User: The target is a CHAD domain-containing protein: MKAVPLPEIKKELNTLSHKETQELCLRLARFKKENKELLTYLLFESHNESGYIQTVKGYMDEEFELINTNSYFYIRKSARKILRNVKKFIRYSQKKETEVELLLYFCQKLKDFKPSIKRSTQLQNMYNRQILLAKKSITKLHEDLQYDFNLMLEEL

The starting nanobody, numbered sequentially along its chain, is: QWQLVESGGGLVQAGGSLRLSCTASGFTISSYDSAWYRQTAGNEREWVAFILADGLTDYAKSVKGRFTISRDNAKNTVYLQMNSLKPEDTAVYYCATESDEDDVGEPDHWGQGTPVTVSS

Co-folded model of the target and the binder:
Amino acid sequence: MKAVPLPEIKKELNTLSHKETQELCLRLARFKKENKELLTYLLFESHNESGYIQTVKGYMDEEFELINTNSYFYIRKSARKILRNVKKFIRYSQKKETEVELLLYFCQKLKDFKPSIKRSTQLQNMYNRQILLAKKSITKLHEDLQYDFNLMLEEL
Amino acid sequence: QWQLVESGGGLVQAGGSLRLSCTASGFTISSYDSAWYRQTAGNEREWVAFILADGLTDYAKSVKGRFTISRDNAKNTVYLQMNSLKPEDTAVYYCATESDEDDVGEPDHWGQGTPVTVSS
């Protein structure tokens, strides 16, 4: 079954009352956890982006502490889960500066992680990929922010 | 279907150069991020270089300054120019592409690999 293009959805939404639109938003929130999380960001977090960033950094702090360090298999699996969730949280914001901040923080957590990721080729590959994606996003920022983030890259 | 075919590997003396090619068929390589990896026996594939769809490049520290990744969109081909080769560069080199930035796993598409041997 094919979805209707967004312009057609927009046209139909314009025919709805405020209450009807609100009910559709709630229906979407109940449909998928990610829809509820996105709505939570838009309603409660988007006006305080720095607070949102700190919340996601706190999530990373907690999850990295919980990693089973008995083997690199468990470390890699946990790091992938954390990164997948961080990328989801970045997508809710859609702000490039938030993406850079959170990817660089993730890379810092990996770099500082004990046992060292240098002993795991797959963790090194993950680290290098996220650094590259952060560099790509930095090029799209205002020059003042590029300077600050490039200084952070020097320490990574 | 969708294929990546590496070529250009071989035997070379230390200090020498090789140029690896990775030709895509069945899809447009410039629409995806591409990378070179390398693998020695008994080890996992190690990242060497990336070229993003928009052309931004990056390199592993061990090859930075010696290797250059590039892309020719008209030929649907990604290249790895390897200069100042060292015996530790000996490996099978693989070309790979990723189709989804949100995927934190391994690349979706791989070539068959092209062996490179650097003798001292």
């Amino acid at each position: 079954m094919k979805a209707v293009p967004l312009p057609e959805i927009k046209k139909e939404l314009n025919t709805l009352s405020h209450k009807e639109t609100q009910e559709l938003c709630l229906r979407l929130a109940r449909f998928k956890k990610e829809n509820k999380e996105l709505l939570t960001y838009l309603l409660f977090e988007s006006h305080n982006e720095s607070g949102y960033i700190q919340t996601v950094k706190g999530y990373m702090d907690e999850e990295f502490e919980l990693i089973n360090t008995n083997s690199y298999f468990y470390i890699r699996k946990s790091a992938r889960k954390i990164l997948r969730n961080v990328k989801k949280f970045i997508r809710y914001s859609q702000k490039k500066e938030t993406e850079v901040e959170l990817l660089l923080y993730f890379c810092q957590k990996l770099k500082d992680f004990k046992p060292s990721i240098k002993r795991s080729t797959q963790l090194q590959n993950m680290y290098n990929r996220q650094i590259l994606l952060a560099k790509k996003s930095i090029t799209k920022l205002h020059e003042d922010l590029q300077y600050d983030f490039n200084l952070m890259l020097e320490e990574l | 279907q969708w294929q990546l075919v590496e070529s250009g590997g071989g035997l070379v003396q230390a200090g020498g150069s090789l140029r690896l090619s990775c030709t895509a068929s069945g899809f447009t390589i410039s629409s995806y991020d591409s990378a070179w990896y390398r693998q020695t026996a008994g080890n996992e594939r190690e990242w060497v270089a990336f070229i993003l769809a928009d052309g931004l490049t990056d390199y592993a520290k061990s090859v930075k300054g010696r290797f250059t990744i590039s892309r020719d969109n008209a030929k649907n081909t990604v290249y790895l120019q390897m200069n100042s080769l060292k015996p530790e560069d000996t490996a099978v080199y693989y070309c790979a592409t990723e189709s989804d930035e949100d995927d934190v796993g391994e690349p979706d598409h791989w070539g068959q690999g092209t062996p490179v041997t650097v003798s001292s």

Reply: All structures and binding changes here are computed predictions, unconfirmed by measurement.

User: Tell me if L52I with L56I compromises binding.

Reply: Yes, predicted binding is severely compromised. Both CDR2 leucines lie against the target's L132 and K136, and L56 also reaches K135. With two isoleucines, the nanobody has no reliable placement. Branching nearer the backbone may fit this helix poorly, but neither edit can be blamed alone.

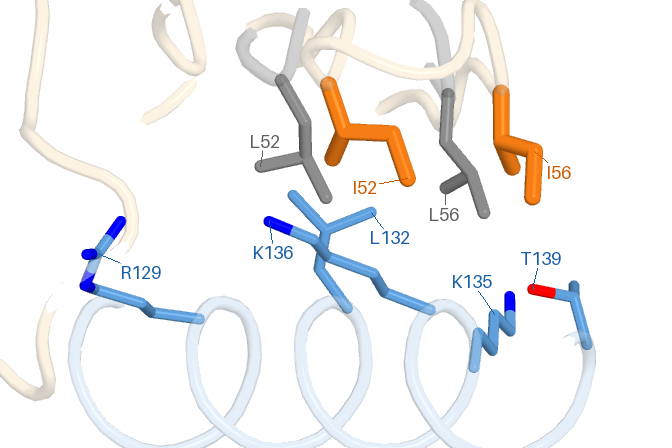
L52I and L56I by target R129, L132, K135, K136 and T139, with old side chains gray, new ones orange and target residues blue. Throughout, dashed lines are the polar contacts of just the one model drawn; the text goes by what most predictions agree on, which may be fewer bonds.

User: Rate L52I with D100A: helps, hurts, or neutral?

Reply: It hurts predicted binding. I52 keeps the leucine's contacts with target L132 and K136, and CDR3 position 100 makes no lasting contact before or after. The binder's D58 slips off L132, which may contribute.

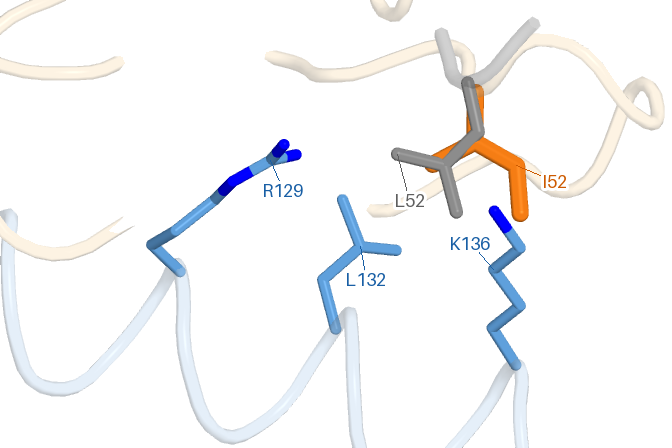
L52I beside target R129, L132 and K136.

User: Is the design with D102S and E106D a stronger binder?

Reply: No, it is predicted to be weaker. In CDR3, D102 forms a salt bridge with target R91, while E106 grazes target R80 and Q122. Neither replacement holds a contact, so the lost charge pair is a plausible cause.

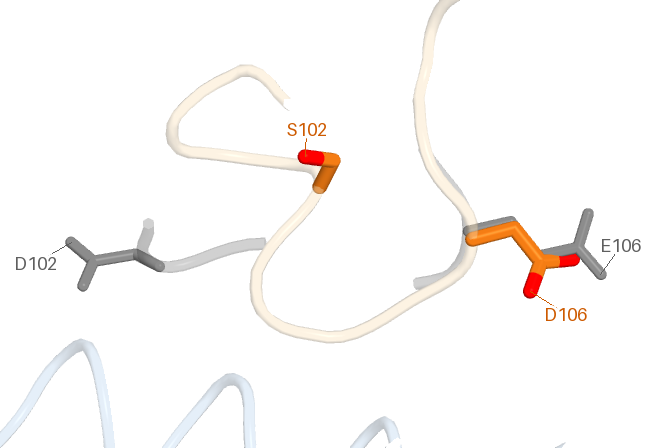
D102S and E106D, with the old binder laid onto the new pose and no target residue near enough to draw.

User: Claim: the design with L56Q and E98Q binds about as well as the parent sequence. True or false?

Reply: False; it is predicted to bind better and becomes the parent sequence. Both positions actually loosen: Q56 trades the leucine's packing for light contact with target K135, K136 and T139, and Q98 in CDR3 only brushes target R129, where E98 has a salt bridge. The gain may arise elsewhere, as binder D102 now pairs with target R84, and both D102 and D103 gain backbone hydrogen bonds with target K87.

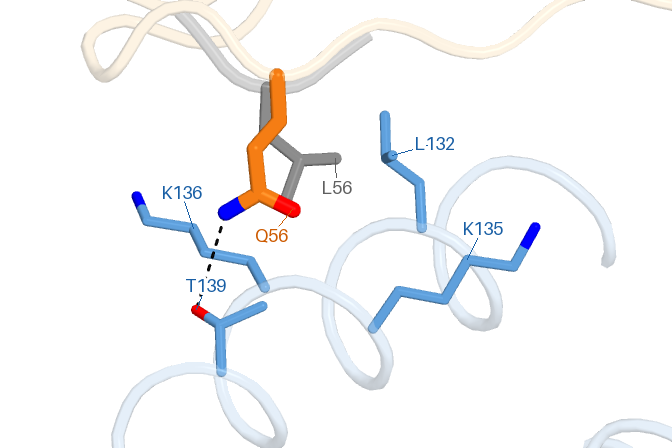
L56Q beside target L132, K135, K136 and T139.

User: Tell me if Q56Y with Q98E compromises binding.

Reply: Yes, predicted binding falls sharply. Y56 rests on target K135 and K136, which glutamine only skims, and E98 restores the bridge to R129. Binder D54 also pairs with K136, but binder K64 comes close to the like-charged K135. That repulsion may matter, though the contacts hardly explain so large a loss.

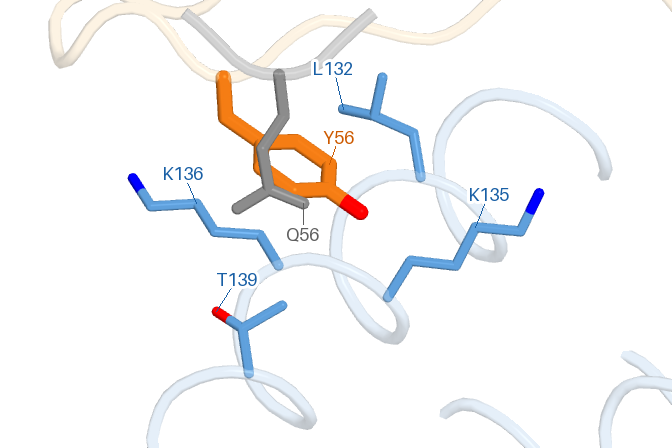
Q56Y beside target L132, K135, K136 and T139.

User: Rate L52G with D58E: helps, hurts, or neutral?

Reply: It hurts predicted binding badly. In the parent's CDR2, L52 covers target L132 and K136, while D58 touches L132 and pairs with K135. The edited design has no dependable pose. Glycine removes a hydrophobic side chain and glutamate pushes the charge farther out, so either could be responsible.

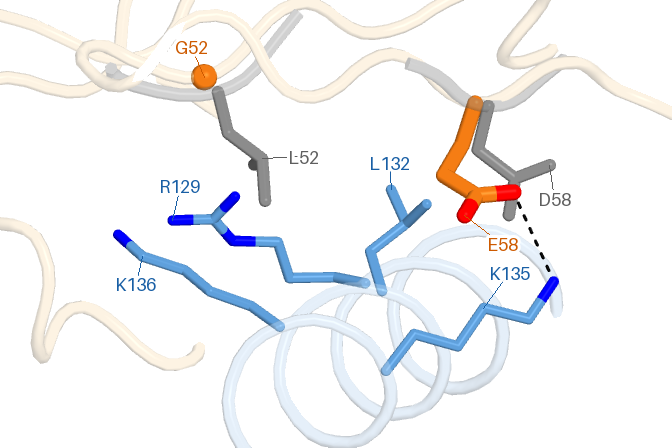
L52G and D58E near target R129, L132, K135 and K136.

User: Is the design with L52Y and D103W a stronger binder?

Reply: No, it is modelled as far weaker. Besides replacing L52 over target L132 and K136, it removes a well-connected CDR3 residue: D103 pairs with target R129, lies against L133 and has backbone hydrogen bonds with K87 and Q130. No convincing complex emerges, perhaps because the large rings crowd the interface or the acid is missed.

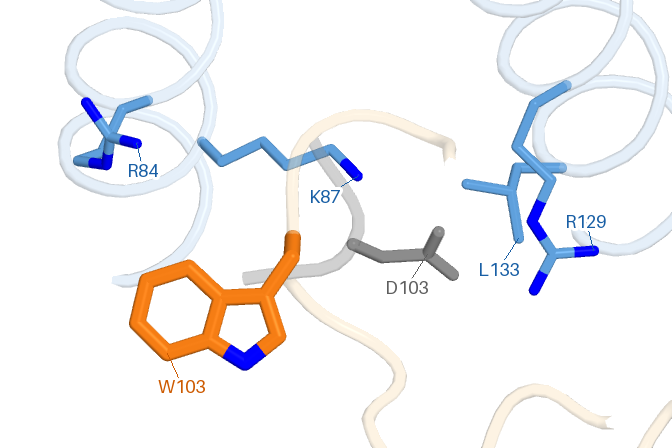
D103W among target R84, K87, R129 and L133.

User: Claim: F50L with V104G leaves binding about equal to the parent sequence's. True or false?

Reply: False; computed binding is far worse. F50 in CDR2 sits on target R129 and L132, and V104 in CDR3 on target L83, R84 and K87. Shrinking both probably strips nonpolar contact from two patches at once, although the new pose is too uncertain to show it.

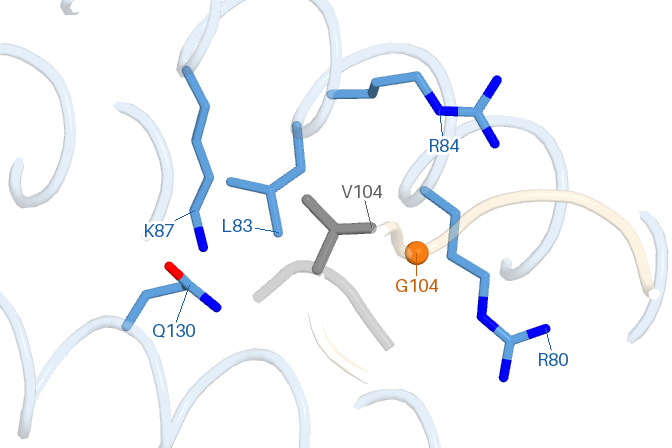
V104G near target R80, L83, R84, K87 and Q130.

User: Tell me if D33A with D103N compromises binding.

Reply: Yes, heavily, according to the prediction. D33 in CDR1 and D103 in CDR3 both form salt bridges with target R129. With both charges gone, the nanobody cannot be placed with confidence. This suggests that R129 needs acidic partners, without showing which matters more.

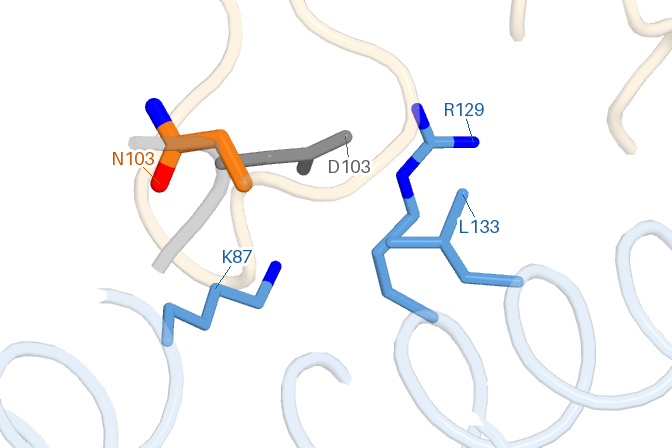
D103N near target K87, R129 and L133, with the variant laid onto the parent's pose.

User: Rate Q56I with Q98R: helps, hurts, or neutral?

Reply: It helps predicted binding, and this design becomes the parent sequence. Where both glutamines make only glancing contact, I56 now packs against target K136, and R98 puts a positive charge near target R129. Binder V104 also loses its contact with target K87. Isoleucine against the lysine's hydrocarbon stem may help, but neighboring arginines should repel, so the contacts explain the gain only partly.

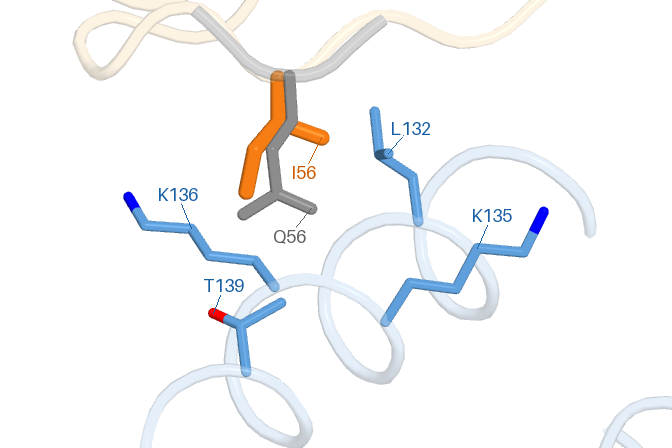
Q56I beside target L132, K135, K136 and T139.

User: Is the design with T57A and D58T a stronger binder?

Reply: No, it is expected to be much weaker. CDR2 position 57 has no stable contact either way. T58 still touches target L132 but loses the aspartate's bridge to K135, and binder I56 comes off target K136. The missing charge is a likely cause.

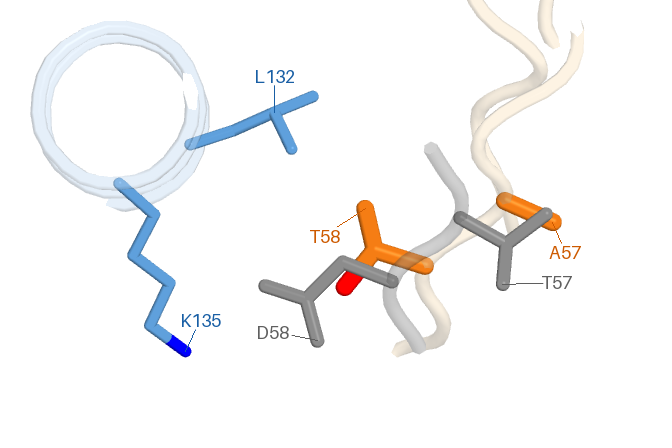
T57A and D58T near target L132 and K135.

User: Claim: the design with D58T and D100A binds about as well as the parent sequence. True or false?

Reply: False; it is predicted to bind far worse. The acid that pairs with target K135 is gone again, and this time no trustworthy pose results. Binder D100 has no consistent contact to lose, so suspicion falls on D58T, though D100A could affect the loop indirectly.

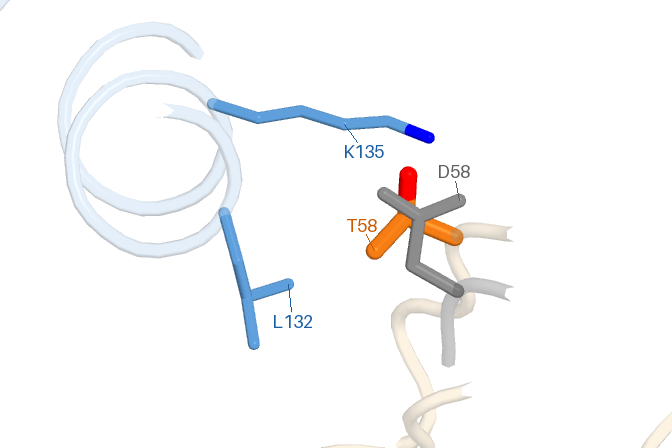
D58T near target L132 and K135.

User: Tell me if D54E with V104S compromises binding.

Reply: Yes, modelled binding drops steeply. In CDR2, E54 turns a faint contact with target K136 into packing and a salt bridge. But where V104 covers target L83 and R84, S104 reaches only L83. Hydrogen bonds from binder D102 to target K87 and from binder E106 to target N125 also disappear. The CDR3 losses seem to outweigh the new bridge.

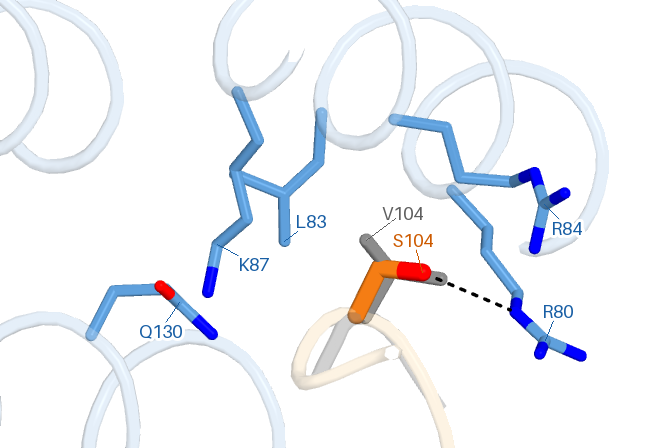
V104S near target R80, L83, R84, K87 and Q130.

User: Rate D58T with V104S: helps, hurts, or neutral?

Reply: It greatly hurts predicted binding. T58 keeps target L132 but loses the K135 bridge, S104 keeps target L83 but loses R84, and binder D102 drops its backbone hydrogen bond with target K87. Both loops give something up, so the cost may be shared.

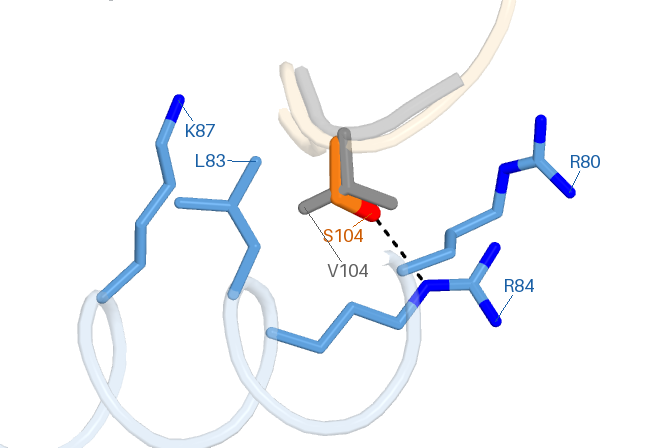
V104S beside target R80, L83, R84 and K87.

User: Is the design with T28S and V104S a stronger binder?

Reply: No, it is computed to be far weaker. CDR1 position 28 has no settled contact with either side chain, and S104 touches target L83 and R84 as valine does. Only binder E106's hydrogen bond to target N125 is lost. The contacts explain little, but a small polar serine may bury this patch less well.

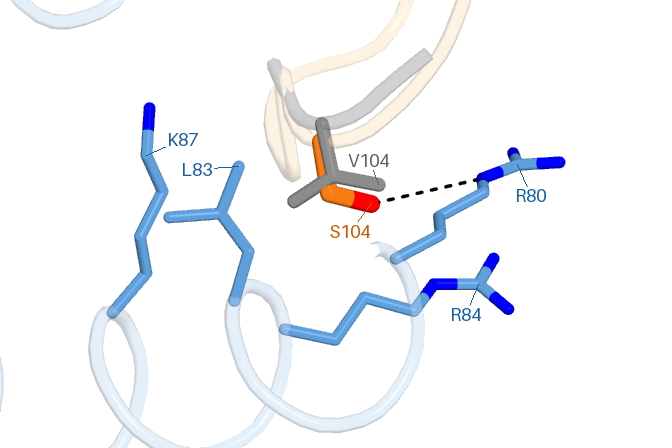
V104S with target R80, L83, R84 and K87.

User: Claim: L52V with V104P leaves binding about equal to the parent sequence's. True or false?

Reply: False; predicted binding is much worse. V52 retains target L132 and K136, P104 adds target R80 to L83 and R84, and binder R98 settles against R129. However, binder D102 loses its R84 salt bridge, and both D102 and D103 lose their backbone hydrogen bonds with target K87. Proline's rigid backbone may bend CDR3 away from those interactions.

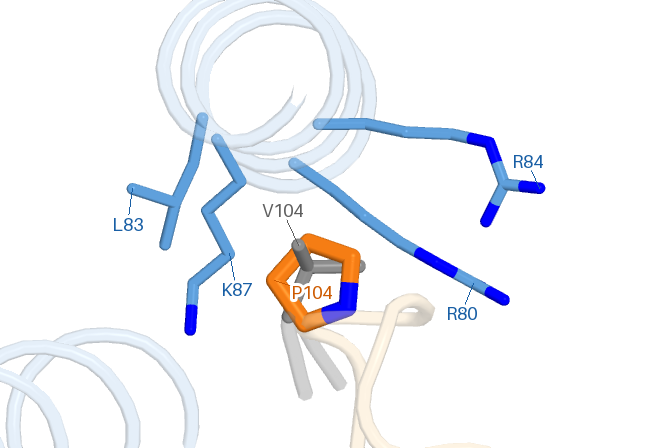
V104P beside target R80, L83, R84 and K87.

User: Tell me if I56D with V104S compromises binding.

Reply: Yes, the predicted loss is large. In the parent, I56 leans on target K136 and V104 on target L83 and R84. With both made polar, no clear bound arrangement emerges. Lost hydrophobic contact is a reasonable guess, and an acid near the target's lysines does not rescue the design.

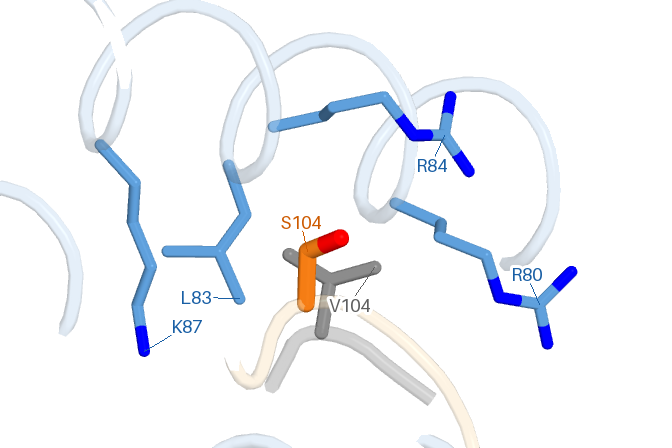
V104S near target R80, L83, R84 and K87.

User: Rate D103E with V104T: helps, hurts, or neutral?

Reply: It hurts modelled binding severely. E103 keeps the bonds to target R129 and Q130 and adds packing on L133. T104 keeps target L83 and R84, adds R80 and K87, and hydrogen bonds to R80. Yet binder positions 102 and 103 both lose their backbone hydrogen bonds with K87, suggesting that the loop's seating matters more than extra contacts.

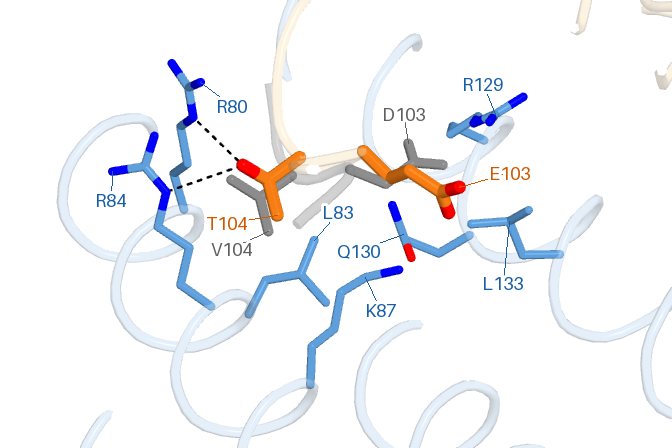
D103E and V104T among target R80, L83, R84, K87, R129, Q130 and L133.

User: Which design is best overall?

Reply: The one carrying L56I and E98R relative to the start, which it is predicted to outperform by far: QWQLVESGGGLVQAGGSLRLSCTASGFTISSYDSAWYRQTAGNEREWVAFILADGITDYAKSVKGRFTISRDNAKNTVYLQMNSLKPEDTAVYYCATRSDEDDVGEPDHWGQGTPVTVSS

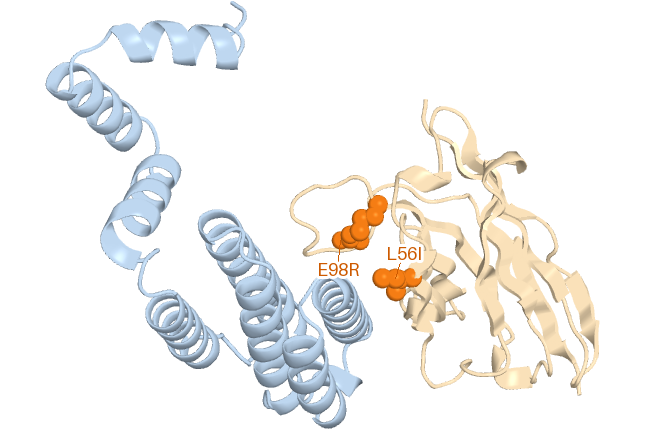
The final complex, with the target pale blue, the binder pale orange and the L56I and E98R side chains as orange spheres.

User: What does this target want from a binder?

Reply: The predictions favor short acids facing its basic helices: binder D33 and D103 at target R129, D58 at K135, and D102 at R84. They also favor hydrophobic side chains, with binder F50 and L52 over target L132, I56 on K136, and V104 on L83 and R84. The binder's framework residues E44, R45 and W47, along with E106, hold the target stretch from T121 to N128.

More acid is not always favored. Designs with glutamine or arginine at binder position 98 come out ahead of those with glutamate, although position 56 always changes alongside it.

Since every edit comes paired, the warnings are inferences too. The predictions argue against replacing binder L52, D58 or V104, even conservatively, against removing D33 and D103 together, and against disturbing the backbone hydrogen bonds between CDR3 and target K87.